A nanobody against the phage protein XkdF

The starting design was a 116-residue nanobody set against XkdF, a phage-like element PBSX protein from an uncultured Caudovirales phage. All structures and effects on binding described here were computed rather than measured, and may be mistaken.

Target sequence: MKIVEVTLDKKDIADIVHCAIEGGINYWGECRGYKWSEWYEPDPEKSYKTEHGEYNAEKLKELPDNYVYVQIKEDEDSVEPTRSPNTWVQIRKADIERGFALAFAKHPHLYQARDGEVDMDATGGEIIMQYAIFGELIYG

Starting nanobody: EVKLVESGGGLVQPGGSLRLSCAASGSDTFLNIMGWYRQTPGKQRDLVADIRVDGSTNYGDSVKGRFTISRDNTKNTVYLQMNSLKPEDTAVYYCYGRYLLGRPYWGQGTQVTVSS

Predicted starting complex, target first:
Amino acid sequence: MKIVEVTLDKKDIADIVHCAIEGGINYWGECRGYKWSEWYEPDPEKSYKTEHGEYNAEKLKELPDNYVYVQIKEDEDSVEPTRSPNTWVQIRKADIERGFALAFAKHPHLYQARDGEVDMDATGGEIIMQYAIFGELIYG
Amino acid sequence: EVKLVESGGGLVQPGGSLRLSCAASGSDTFLNIMGWYRQTPGKQRDLVADIRVDGSTNYGDSVKGRFTISRDNTKNTVYLQMNSLKPEDTAVYYCYGRYLLGRPYWGQGTQVTVSS
Repeated sequence: MKIVEVTLDKKDIADIVHCAIEGGINYWGECRGYKWSEWYEPDPEKSYKTEHGEYNAEKLKELPDNYVYVQIKEDEDSVEPTRSPNTWVQIRKADIERGFALAFAKHPHLYQARDGEVDMDATGGEIIMQYAIFGELIYG
Repeated sequence: EVKLVESGGGLVQPGGSLRLSCAASGSDTFLNIMGWYRQTPGKQRDLVADIRVDGSTNYGDSVKGRFTISRDNTKNTVYLQMNSLKPEDTAVYYCYGRYLLGRPYWGQGTQVTVSS
């Protein structure tokens, strides 16, 4: 049995971050500093903040490797006594790639690939962020 | 599970040099922060040096200018070059690492003894 190797491009990374922000992180944390217009085209037919237009391929292509997609902080009530509360962490491409590799190794069923694209939902995106930040699942 | 495997400790004369290595295994990814603490009997662990994935470093005051930390992200390995060793550097040296937040991972330690 071969493990299918998946390469994340900047569209995949944007979708991971979008899924995590819109569907999962608010259970245990807050997000700031993301800007949808750097990842997606405006769509005048969409009125909901959770919906986006087509990828902004030109802007995505030009994002530098040190670009910060989102900053994330654990809610004060969620933080274990051994961790410092109120710490905003910056999430870059390499962090998301690391989080995906860890999450995929532990939960491959959440990240099935079809035709080279990662298929996941909001739960899958949030789990990637936990692995990127903590190296493990803490919030479940 | 991440495991940290240290090597390179030993006995050395004052003024000598040693190079410690620590490899992270059990994960296909690298830790955001890797580094070294040291401990003498009856005392708390003290930071020796750490290095982040972007290459930025932090050193304990007693080792600045004498020790150099470096990392090879492709091997998920950190190195500590220890020069101009003094008897006060005698300790068990522990590799440690962690992701952006979360718990630290520790090696089992390697003894460094500086004695004439």

Residues are numbered sequentially along each chain, without an antibody numbering scheme. In CDR1, T29 rested on R98 and L102 of a target helix, and N32 hydrogen-bonded to target D95 and R98. In CDR3, Y99 lay against target R98, L102, F134 and G135. Binder L100 and L101 made backbone hydrogen bonds with target I133 amid hydrophobic contacts, and binder R103 formed a salt bridge with target E136.

Round 1 tried D28I in CDR1, a swap expected to enhance affinity. The aspartate had made no steady contact, whereas isoleucine packed against target V4 and A101 and formed a backbone hydrogen bond with V4. Binder F30 and N76 also reached target I3. A nonpolar side chain probably suited this hydrophobic patch better than a charge, and the variant became the current lead.

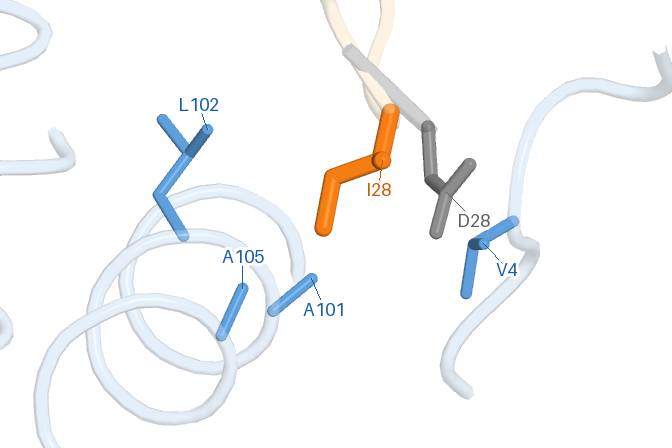
D28I beside target V4, A101 and L102, with the old side chain gray, the new one orange and target residues blue. Each close-up shows one of several predicted models, with close polar atoms joined by dashes; the discussion ignores those that don't recur across predictions.

Round 2 combined I28E, T29Q and N32Y, for a large predicted loss. No reliable pose emerged to replace the earlier contacts with target V4, R98, A101 and L102. Putting a charge back at position 28 may have hurt, but the three swaps could not be separated.

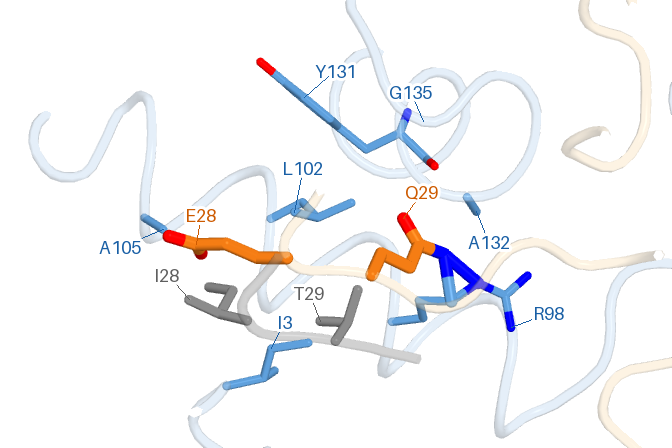
I28E and T29Q near target I3, R98 and L102.

In round 3, Y99Q scored far below the current lead. Tyrosine had spanned target R98, L102, F134 and G135, and with glutamine the nanobody could not be placed with confidence. A flexible amide presumably could not replace the ring's broad packing surface.

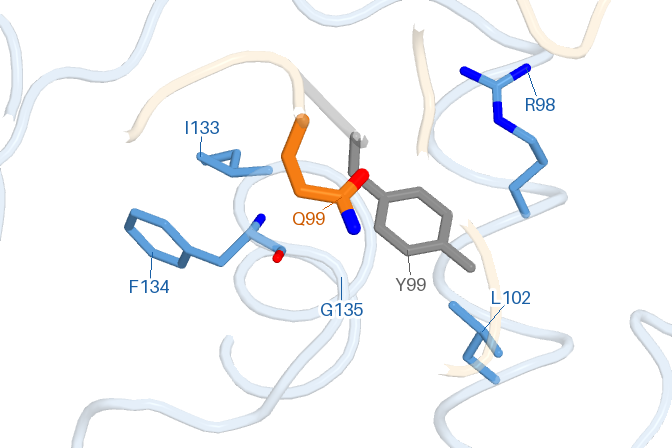
Y99Q among target R98, L102, F134 and G135.

Round 4 introduced Y99P, L100I and L101V, together predicted to be severely damaging. The original residues had packed around target I133 and F134, with both leucines bonded to the I133 backbone. The variant had no dependable pose. Proline and beta-branched residues restrict the backbone and might have distorted the loop, though no single swap could be blamed.

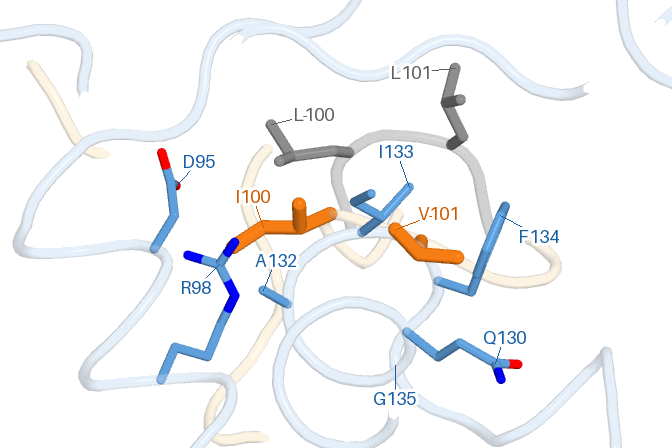
L100I and L101V near target I133 and F134, with the variant laid onto the earlier design's pose.

L101Y, in round 5, was expected to reduce affinity. Leucine had fitted against target T87, V89, I133 and F134, while the tyrosine variant yielded no trustworthy placement. The larger, stiffer side chain may have been hard to accommodate there.

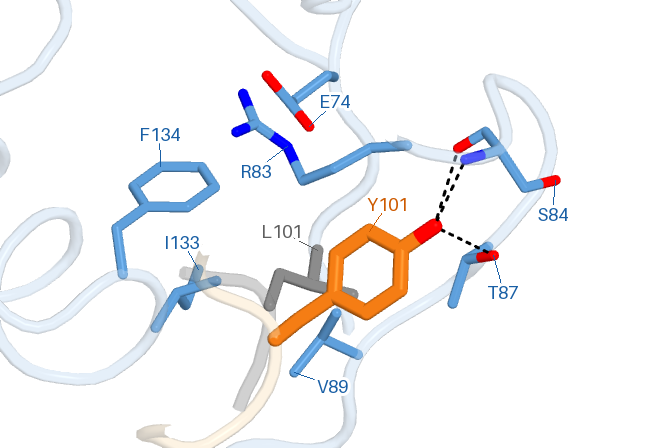
L101Y near target T87, V89, I133 and F134.

Round 6 made the swap T29V and gave a predicted gain. Valine touched target R98 and L102 just as threonine had, although binder Y99 lost its contacts with both. Exchanging a hydroxyl for a methyl probably suited the leucine and the arginine's aliphatic stem without adding bulk. This variant became the current lead.

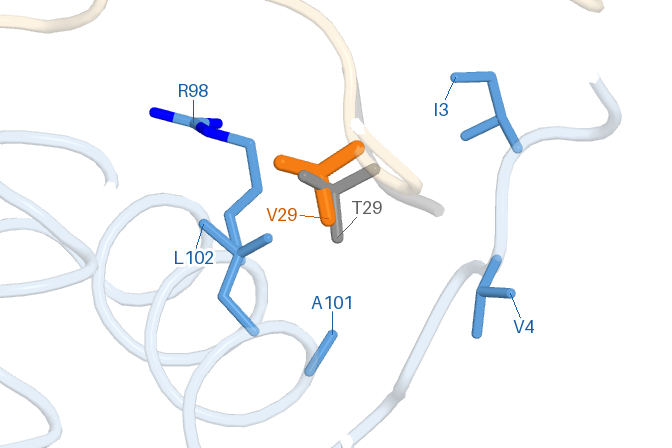
T29V against target R98 and L102.

In round 7, V29W, F30M and L101M together scored below the current lead. Tryptophan added contact with target A101, M101 reached target E74, and binder N32 gained hydrogen bonds to target D95 and R98. However, position 30 left target I3, and binder I28 lost both its packing and its backbone bond with target V4. Those losses may have outweighed the additions.

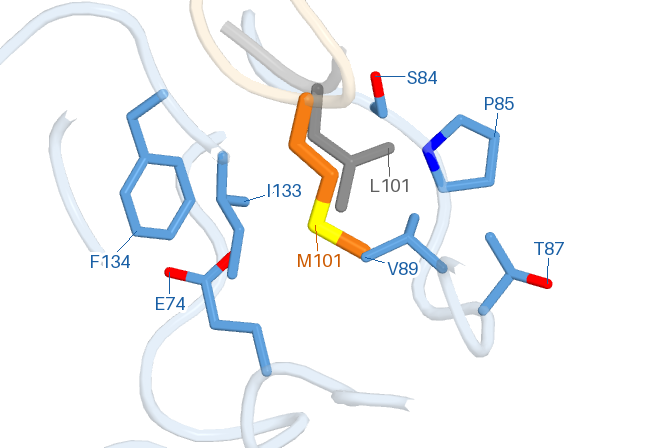
L101M near target E74, T87, V89, I133 and F134.

Round 8 repeated Y99Q on the newer lead, again with a large predicted loss and no reliable pose. By then the tyrosine packed only against target F134 and G135, suggesting that this smaller contact, or the ring's support of its own loop, still mattered.

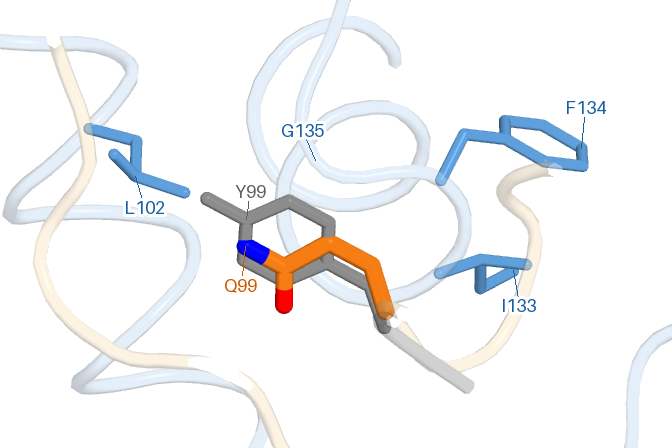
Y99Q near target F134 and G135, with the variant laid onto the earlier design's pose.

F30S, in round 9, was predicted to be tolerated, leaving the score about level. Phenylalanine had packed against target I3, while serine only grazed I3 and R98. The ring apparently contributed little, and the current lead was kept.

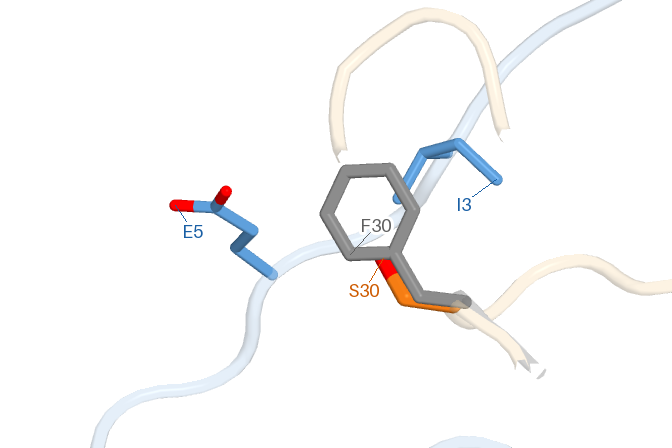
F30S near target I3 and E5.

Round 10 joined F30S with S56G and L101G, a combination predicted to be advantageous. S30 again only brushed the target, and position 56 in CDR2 made no steady contact before or after. G101 gave up the leucine's packing but kept the backbone bond to target I133. Binder L100 gained contact with target V89, while I28 stopped packing on target V4. Glycine may have let CDR3 settle closer, although neither glycine swap was tested alone. All three swaps entered the current lead.

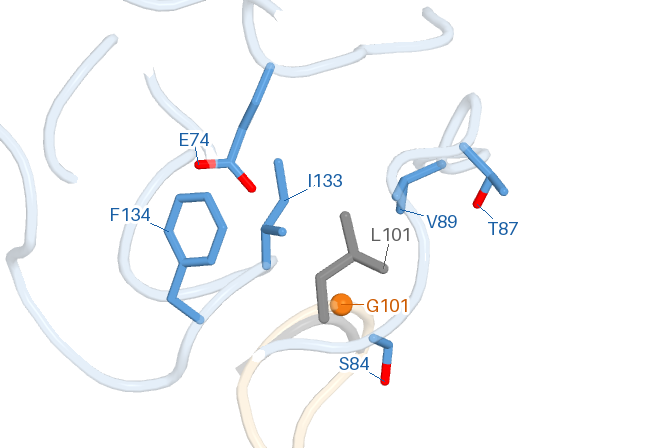
L101G near target T87, V89, I133 and F134.

In round 11, G102L was expected to reduce affinity sharply. Glycine had made a backbone hydrogen bond with target I133, and leucine held no steady contact at all. The loop probably needed glycine's small size or conformational freedom to make that bond.

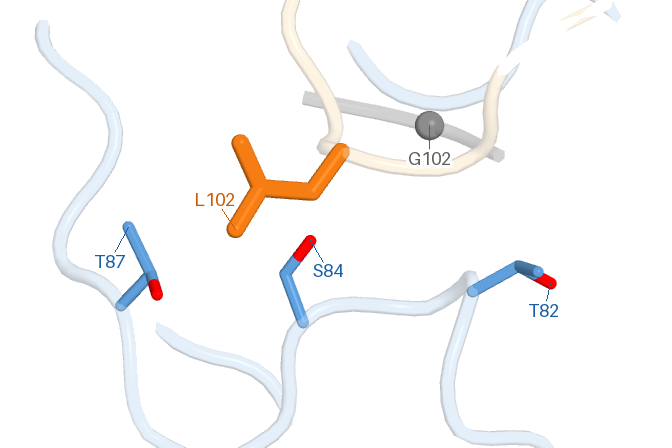
G102L near target T82, S84 and T87, with the old binder laid onto the new pose.

Round 12 tested L100I, which scored below the current lead. Isoleucine kept the contacts with target V89 and D95 and the backbone bond to I133, but no longer packed against I133. Binder R103 gained a contact with target R83. Since the two residues are isomers, the difference likely came from where the side chain branched.

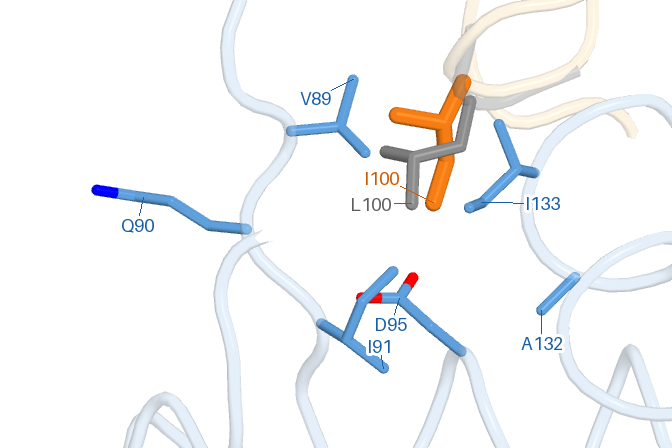
L100I among target V89, D95 and I133.

Round 13 brought together V53A, L100M and G102Y, and the predicted loss was large. V53 had only skimmed target R98, whereas L100 and G102 had both bonded to the target I133 backbone. No convincing pose remained. Replacing G102 was a plausible cause, given round 11, but the other swaps could have contributed.

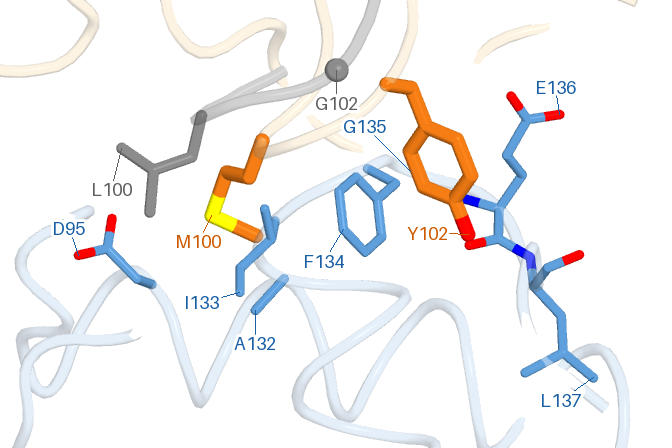
L100M and G102Y near target D95, I133 and F134, with the variant laid onto the earlier design's pose.

V29I, in round 14, was predicted to be strongly damaging. Isoleucine still touched target R98 and L102, and the backbone of binder S30 gained a hydrogen bond to that arginine, but the salt bridge from binder R103 to target E136 disappeared. The extra carbon may have shifted the nanobody, though the contacts did not fully explain so large a drop.

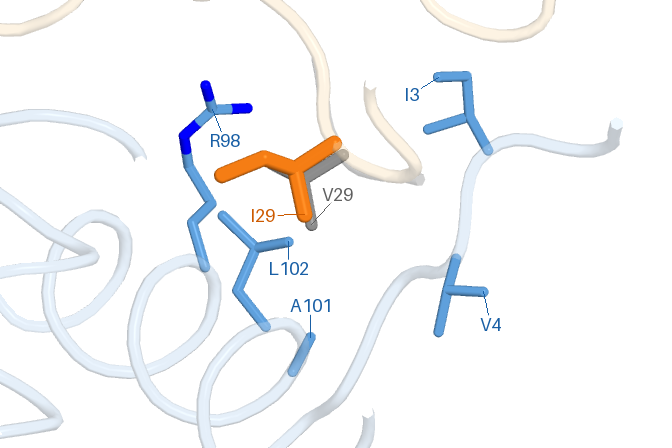
V29I against target R98 and L102.

Round 15 changed the binder's own arginine in CDR3 with R98Y, which scored far below the current lead. The arginine had made only glancing contact with target S84, and tyrosine made no steady contact. So small a change at the interface did not account for the result.

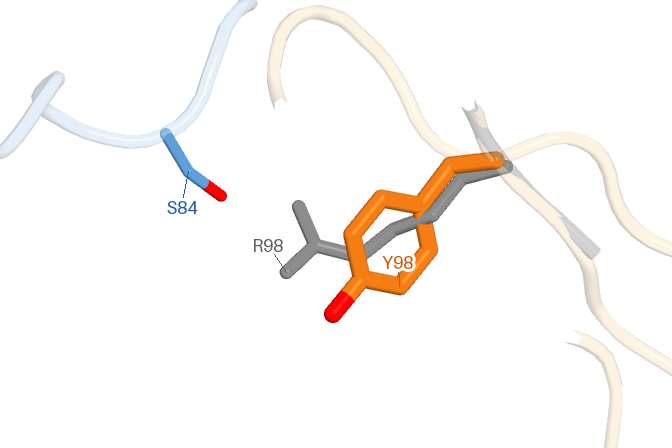
Binder R98Y near target S84.

In round 16, Y99A produced a large predicted loss. Alanine removed the ring that had lain against target F134 and G135, and no credible pose was found. As with glutamine, the missing aromatic surface was the likely reason.

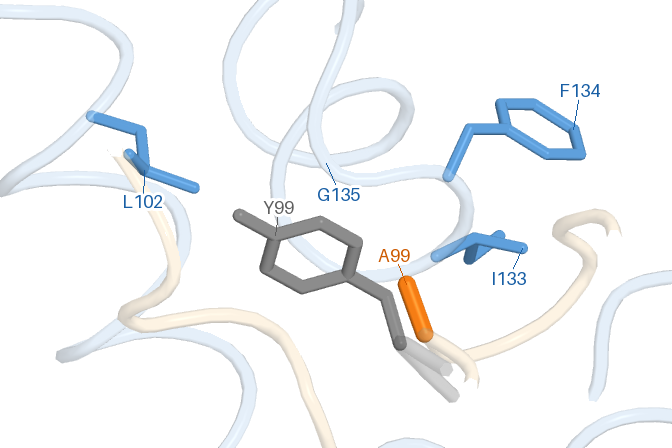
Y99A near target F134 and G135, with the variant laid onto the earlier design's pose.

The best design was therefore the lead from round 10, carrying D28I, T29V, F30S, S56G and L101G. It scored far above the start, with moderate confidence in its predicted interface.

Final nanobody: EVKLVESGGGLVQPGGSLRLSCAASGSIVSLNIMGWYRQTPGKQRDLVADIRVDGGTNYGDSVKGRFTISRDNTKNTVYLQMNSLKPEDTAVYYCYGRYLGGRPYWGQGTQVTVSS

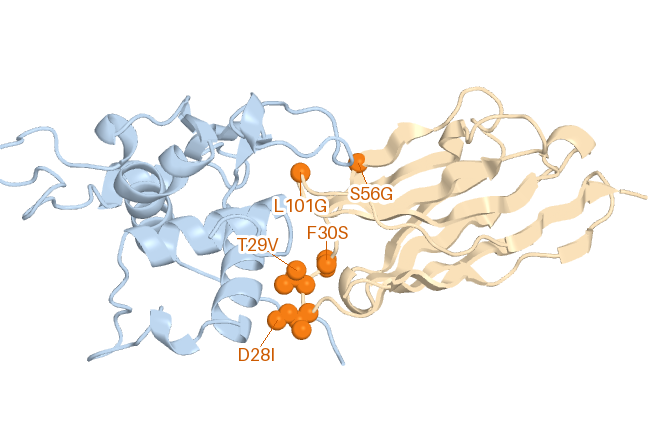
The whole final complex, with the target pale blue, the binder pale orange and side chains that differ from the start as orange spheres.

The predictions favored a binder that held two neighboring parts of XkdF. At the target's N-terminus and the helix bearing R98 and L102, they favored nonpolar CDR1 residues of the right size: isoleucine at 28, with its backbone bonded to target V4, and valine at 29. Binder N32 supplied a hydrogen bond to target D95 and framework N76 touched target I3, while position 30 did not need a ring.

Around target I133 to E136, they favored tyrosine at binder position 99, leucine at 100 and glycine at 102. Glycine was also accommodated at 101, and the backbone from 100 to 102 bonded to target I133 beside the salt bridge from binder R103 to target E136. The changes to avoid, on these predictions, were a return to an acidic residue at 28, anything larger than valine at 29, loss of the ring at 99, beta-branching at 100, tyrosine at 98 or 101, and bulk at 102.